The target is protease synthase and sporulation negative regulatory protein pai 1, from Bacilli. Its binding site centres on a β-strand available for backbone pairing, with helices and loops alongside.

Target sequence: MALSVKRCNLNDLDQLTEIAIETFVDTFLPNNRQKDIDQYVMNAFNSSKITDEMHNPESSFYFVFYDHELAGYLKINLGTAQTEEMGPDYLEVQRIYVRKKFQGMGIGNVLMERAVKLAQHNKKKKIWLGVWEKNVAAQIFMLNGTLKKPVHTPF

Starting minibinder, 67 residues: SKDREIEIIIGLEKNPGAPIKLFFISEDILRVTVGDLIVDIVVTEDGEIKPYYNNPERKYDVEVIVR

Predicted structure:
């Protein structure tokens, strides 16, 4: 099969950190100042922070590979690891990103299907995710890869 | 002003096994599908964020909250 999904472990830390930074920058830099992006990356995507997240038993990371090449990743949270107090019936999809090279191939949907299966396995009733208004296209564009630039903006 | 956060909450119990997809139709329209349910989350020219359902009776299957 051309697509495979793997749960990350600590041996994946460097690769995870690298794809997380790459996909974050690709997603958010166009609509934000470089210095704000750099500060966020330094605080959120350093090895110590990601190691702490990987050790949390209520969080987990997954890679997706296309033809053995890393194409994207998924972070899910349960219970108190969720970024908001949603409660025990929810699974949060905190991060779901596909590298630019692999966008437009349905890979984001493969990661979403994994999140649904994880929710079902953990007997969760709901999945939730947050998307910021000005970055809606950028966050999901990485999943779809087909969105044309609009001829107008709402602002 | 600070970007608004759009929370999308998808109920799993009423639609077991239904495929869930999120994709953009345009820069201003995010489509969420749960099986045959379609929800278009639109950023209007006025700057409002509004969900549009192909079946309004199922609006609780996919809840859209703007914060």
């Amino acid at each position: 099969m051309a697509l495979s999904v793997k749960r990350c472990n600590l041996n994946d830390l460097d690769q995870l950190t690298e794809i997380a930074i790459e996909t974050f920058v690709d997603t958010f830099l166009p609509n934000n100042r470089q210095k704000d992006i750099d500060q966020y990356v330094m605080n959120a995507f350093n090895s110590s922070k990601i190691t702490d997240e990987m050790h949390n038993p209520e969080s987990s990371f997954y890679f997706v590979f296309y033809d053995h090449e890393l194409a994207g990743y998924l972070k899910i949270n349960l219970g108190t690891a969720q970024t908001e107090e949603m409660g025990p019936d929810y699974l949060e999809v905190q991060r779901i990103y596909v590298r630019k090279k692999f966008q437009g191939m349905g890979i984001g949907n493969v990661l979403m299907e994994r999140a649904v299966k994880l929710a079902q396995h953990n007997k969760k009733k709901k999945i939730w995710l947050g998307v910021w208004e000005k970055n809606v296209a950028a966050q999901i564009f990485m999943l779809n890869g087909t969105l044309k630039k609009p001829v107008h903006t709402p602002f | 002003s600070k970007d608004r956060e759009i929370e999308i909450i998808i109920g799993l119990e009423k639609n077991p096994g239904a495929p869930i997809k999120l994709f953009f139709i345009s820069e201003d329209i995010l489509r969420v599908t749960v099986g045959d349910l379609i929800v278009d989350i639109v950023v209007t020219e006025d700057g409002e964020i509004k969900p549009y359902y192909n079946n309004p009776e199922r609006k609780y299957d996919v809840e859209v909250i703007v914060r």

The binder's first strand pairs with the target's K125 to E133 stretch, while its second strand reaches the target's M112, V116 and the region around I140. All structures and binding effects described here come from computation, not measurement. Every swap is made in the binder, on the best design so far, called the incumbent.

The first trial, E27D, shortens a loop residue resting on target A137. Under E27D, predicted affinity hardly moves, and the starting design remains the incumbent. The aspartate only grazes target V136, suggesting that the original contact contributes little.

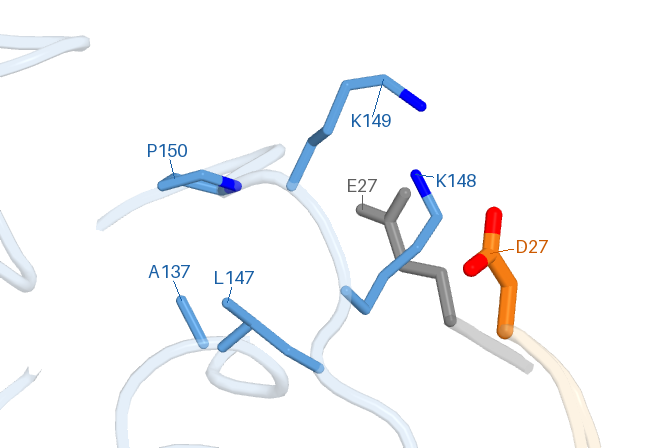
E27D near target A137 and L147, with the old side chain gray, the new one orange and target residues blue. Throughout, dashed lines are the polar contacts of just the one model drawn; the text follows the consensus of the predictions, so the two can differ.

I20F enlarges a second-strand residue lying against the target's helical M112 and V116. The predicted effect is a probable impairment. The ring keeps both partners, and binder I10 gains contact with target I127, but binder D3 loses its salt bridge to target K134. The extra bulk may shift the binder's seating.

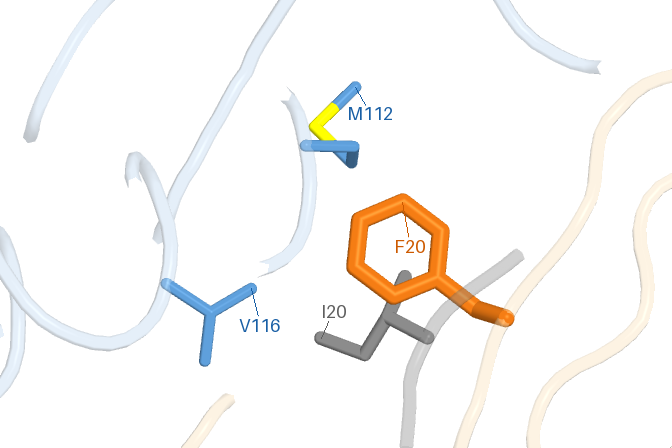
I20F beside target M112 and V116.

L12Y alters a loop residue that hydrogen-bonds to the backbone of target K125 and touches K125, K126 and I127. In this variant, modelled recognition is poorer than in the incumbent. No reliable binding geometry emerges, so a poor fit for the larger ring is only conjecture.

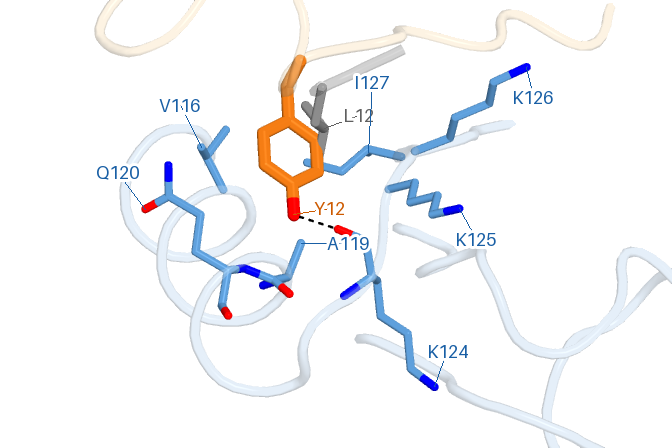
L12Y among target V116, A119 and K124 to I127.

F24Q replaces a second-strand ring that contacts target V136, A137, I140 and L147. Under F24Q, computed affinity moves upward, and the swap is carried forward. Glutamine retains I140 and L147; a flexible, polar side chain may suit this largely loop-built surface better than a rigid ring.

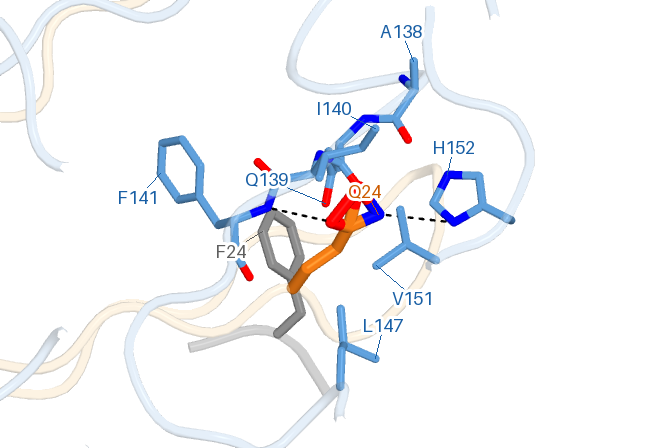
F24Q near target Q139, I140, F141 and L147.

I20Q puts an amide where isoleucine meets target M112 and V116. The prediction is a severe impairment, with no dependable placement of the binder. Together with I20F, this suggests that the helical patch prefers a nonpolar side chain of moderate size.

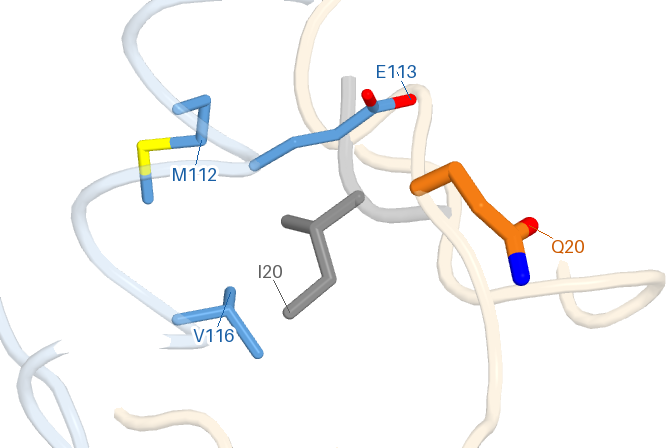
I20Q beside target M112, E113 and V116.

E13R+Q24N reverses a loop charge next to target K125 and shortens the glutamine touching target I140 and L147. Predicted recognition is far poorer than in the incumbent, and the arrangement of the complex is uncertain. Repulsion from the lysine and lost reach are both plausible, but the trial cannot separate them.

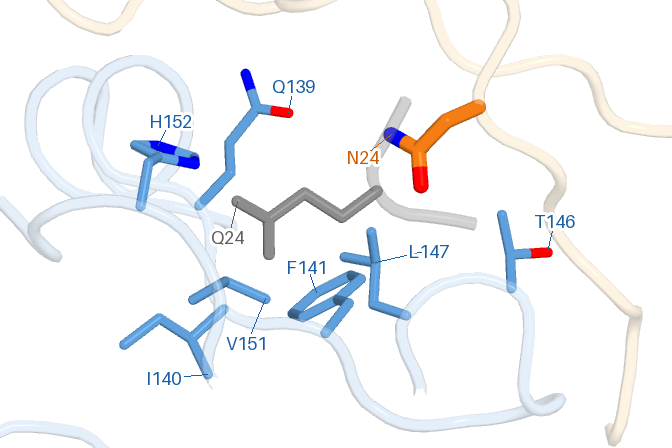
Q24N, laid onto the earlier design's pose, near target Q139, I140 and L147.

I9Y changes a first-strand residue seated against target Y90 and K126. Under I9Y, expected affinity drops steeply. Tyrosine keeps Y90 and reaches target M86 and W128 but leaves K126. Its bulk may disturb the neighbouring backbone pairing, which a β-branched isoleucine tends to support.

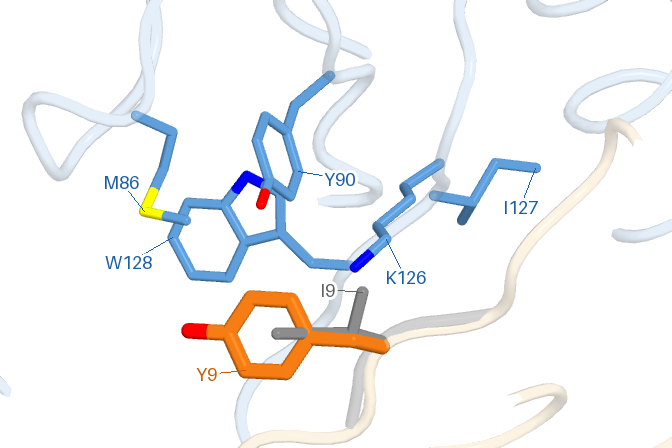
I9Y among target M86, Y90, K126 and W128.

L12E+Q24Y replaces the leucine lying along target K125 to I127 and the glutamine against target I140 and L147. A large impairment is predicted, and the binder finds no well-defined position. Lost nonpolar contact or the return of a ring at binder position 24 could be responsible; neither swap is isolated.

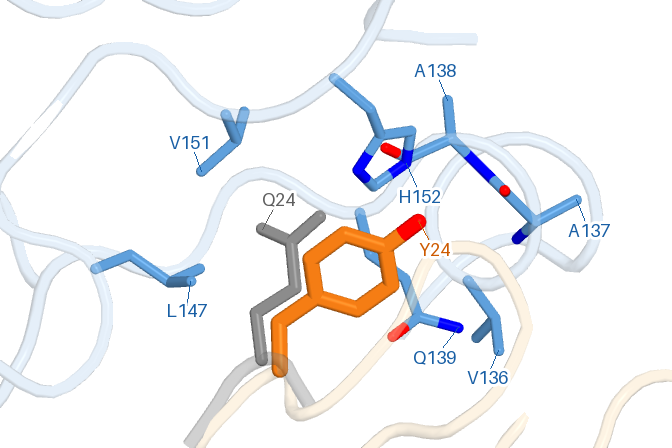
Q24Y, laid onto the earlier design's pose, near target V136, A137 and L147.

I6L+E13D alters a strand residue backbone-bonded to target V131 and shortens the glutamate touching target K125. In this variant, computed recognition is far poorer than in the incumbent. Both swaps look conservative, and without a trustworthy model of the complex the cause stays open.

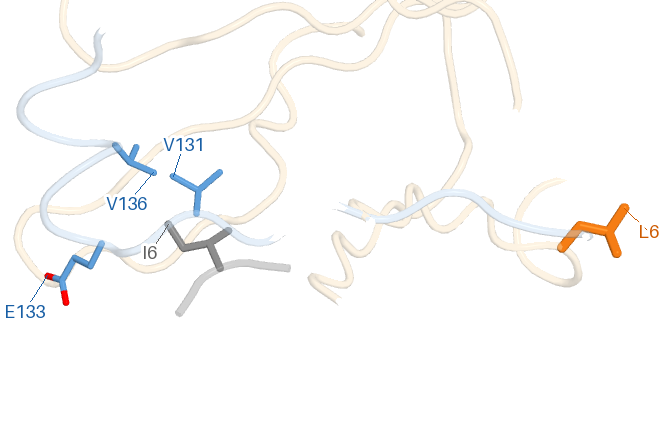
I6L, laid onto the earlier design's pose, beside target V131, E133 and V136.

I9K introduces a charge where isoleucine meets target Y90 and K126. Under I9K, predicted affinity moves downward, although binder I10 gains contact with target I127, and binder F23 and I25 with target K148. Like tyrosine, lysine touches target M86 and Y90 and gives up K126, which points to a preference for a compact, branched residue.

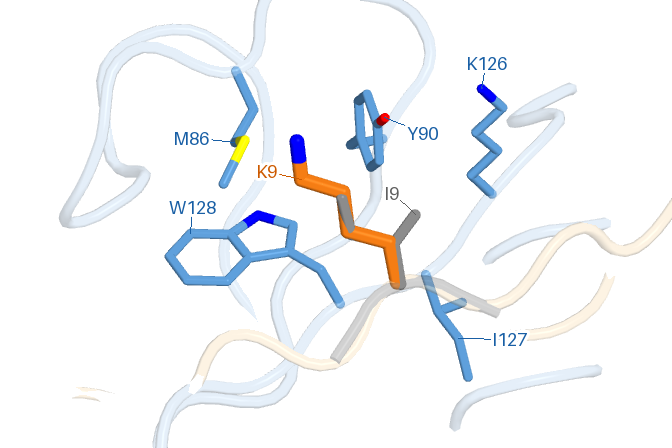
I9K among target M86, Y90, K126 and W128.

K2E reverses the charge of a loop residue with no lasting target contact. The computed result is a probable wash, and the incumbent stays. Glutamate finds no steady partner either, consistent with a position outside the interface.

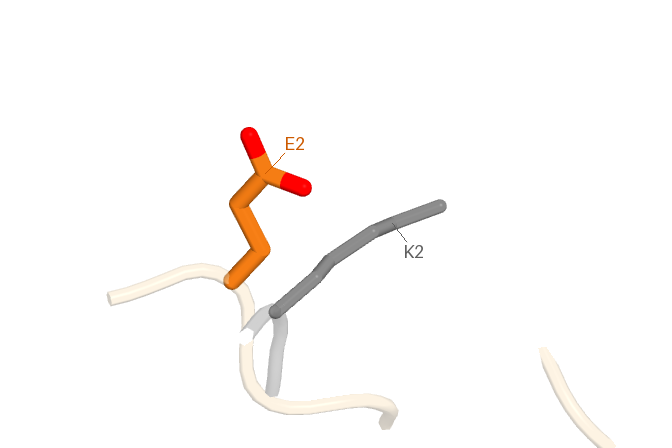
K2E, with no target residue close enough to be drawn.

I10L moves the side-chain branch of a residue whose backbone pairs with target I127. Modelled recognition is far poorer than in the incumbent, and the binder cannot be placed with confidence. Leucine favors strands less than isoleucine does, so the swap may unsettle the pairing.

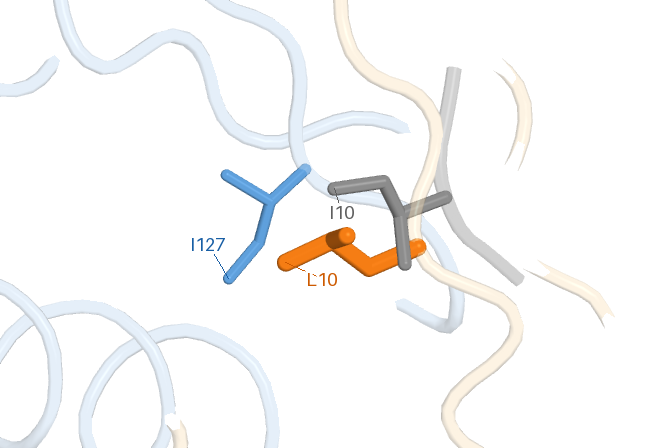
I10L beside target I127.

L30F enlarges a third-strand residue that touches target V136 and I140 in the starting design but has no steady contact in the incumbent. Under L30F, expected affinity falls sharply. No convincing bound arrangement results; the ring might crowd the interface or the binder's own fold.

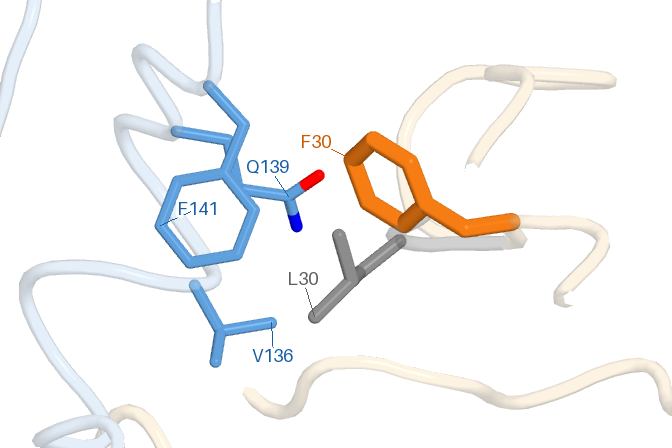
L30F, laid onto the earlier design's pose, near target V136, Q139 and F141.

K21Q removes the charge from a second-strand residue leaning on target N109. The prediction is essentially a tie, and the swap is not kept. Glutamine makes the same contact, so the charge appears dispensable.

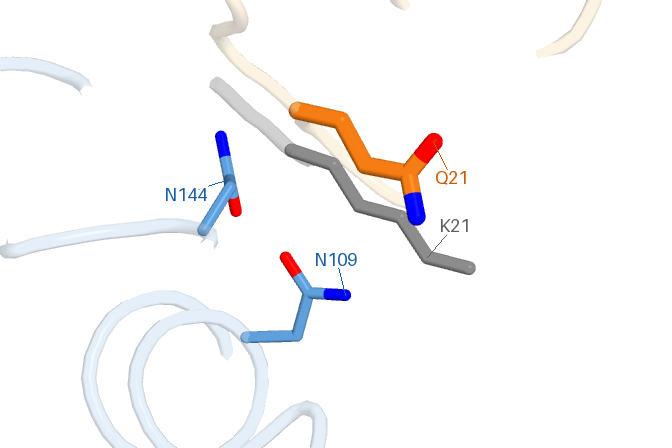
K21Q near target N109 and N144.

G11D adds a side chain to a first-strand glycine that only brushes target K125 and K126. In the G11D variant, predicted recognition is improved, making it the new incumbent. Contact remains marginal and does not explain the gain. Longer-range attraction to the lysines, or a less flexible backbone, may contribute.

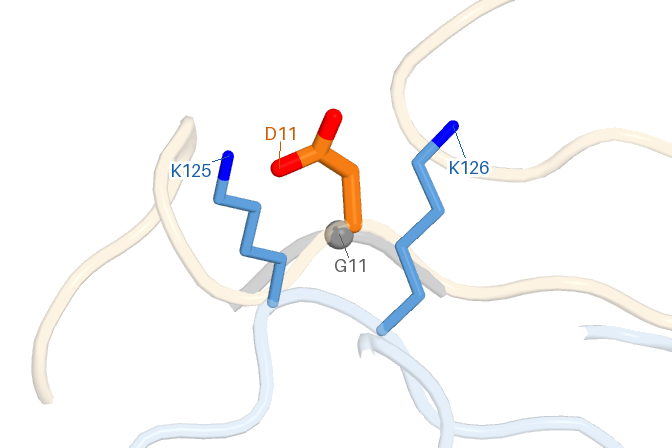
G11D beside target K125 and K126.

E5L+D28G replaces a first-strand glutamate, which touches target W132 close to the like-charged E84, and a loop aspartate with no steady target contact. Under this pair, computed affinity rises, and both swaps are carried forward. Leucine lies across target G130, V131 and W132, while glycine forms a backbone hydrogen bond with target V136. Binder D3 gains contact with target W132 and a hydrogen bond to the backbone of E133, though it also nears that residue's negative charge. Relieved repulsion and a more adaptable loop may both help, but neither swap can be credited alone.

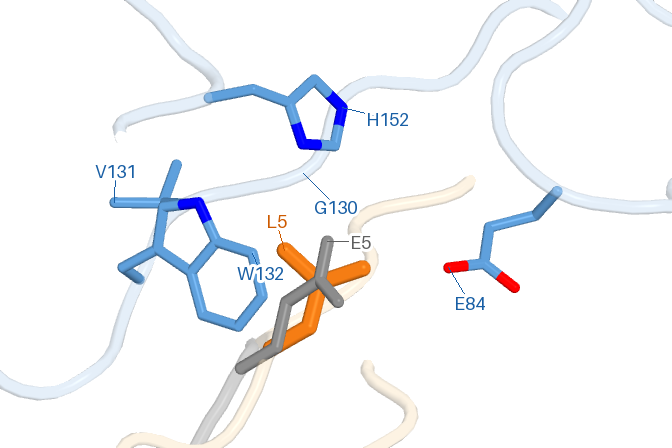
E5L near target E84, G130, V131 and W132.

L5K puts a positive charge where leucine covers target G130, V131 and W132. The modelled effect is a probable wash, so leucine stays. Lysine keeps G130 and W132 and forms a salt bridge with target E84, perhaps offsetting the lost V131 contact.

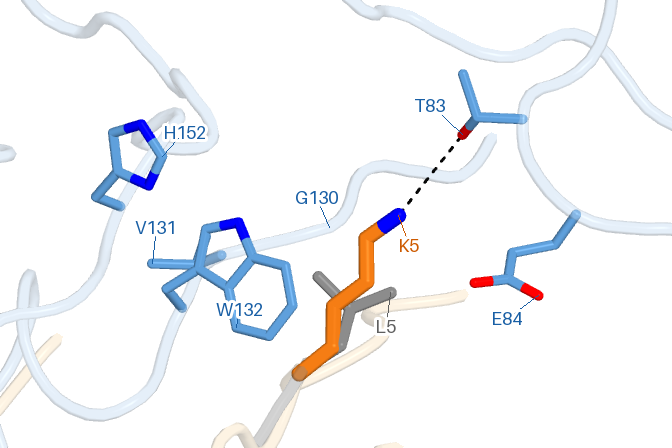
L5K near target E84, G130, V131 and W132.

The best design overall carries E5L+G11D+F24Q+D28G. It is predicted to bind far better than the starting design, with a confidently modelled interface.

Final sequence: SKDRLIEIIIDLEKNPGAPIKLFQISEGILRVTVGDLIVDIVVTEDGEIKPYYNNPERKYDVEVIVR

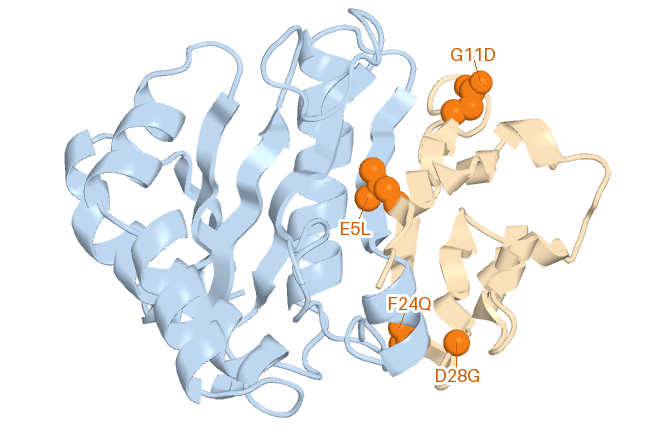
The final complex, with the target pale blue, the binder pale orange and side chains that differ from the start as orange spheres.

Against this target, the predictions favor an interface built on strand pairing, with the backbones of binder R4, I6, I8, I10 and L12 bonded to target E133, V131, L129, I127 and K125, respectively. They prefer isoleucine at binder positions 9 and 10, and leucine at 12. Position 5, near target E84, accepts leucine or lysine, and aspartate is preferred to glycine at position 11, beside the target's lysines.

Beyond that strand, the models favor medium-sized aliphatic residues at binder position 20, against target M112 and V116, and at position 30. Glutamine suits position 24, where in the final complex it hydrogen-bonds to the backbone of target V136 and touches Q139, F141 and M142. Binder G28 also bonds to target V136, although its separate value is untested. Binder positions 2, 21 and 27 tolerate the swaps tried, while changes at 6 and 13 deserve caution, having appeared only in unfavorable pairs. The predictions argue against aromatic rings at binder positions 9, 12, 20, 24 and 30, lysine at 9, a polar amide at 20, and the loss of β-branching at 10.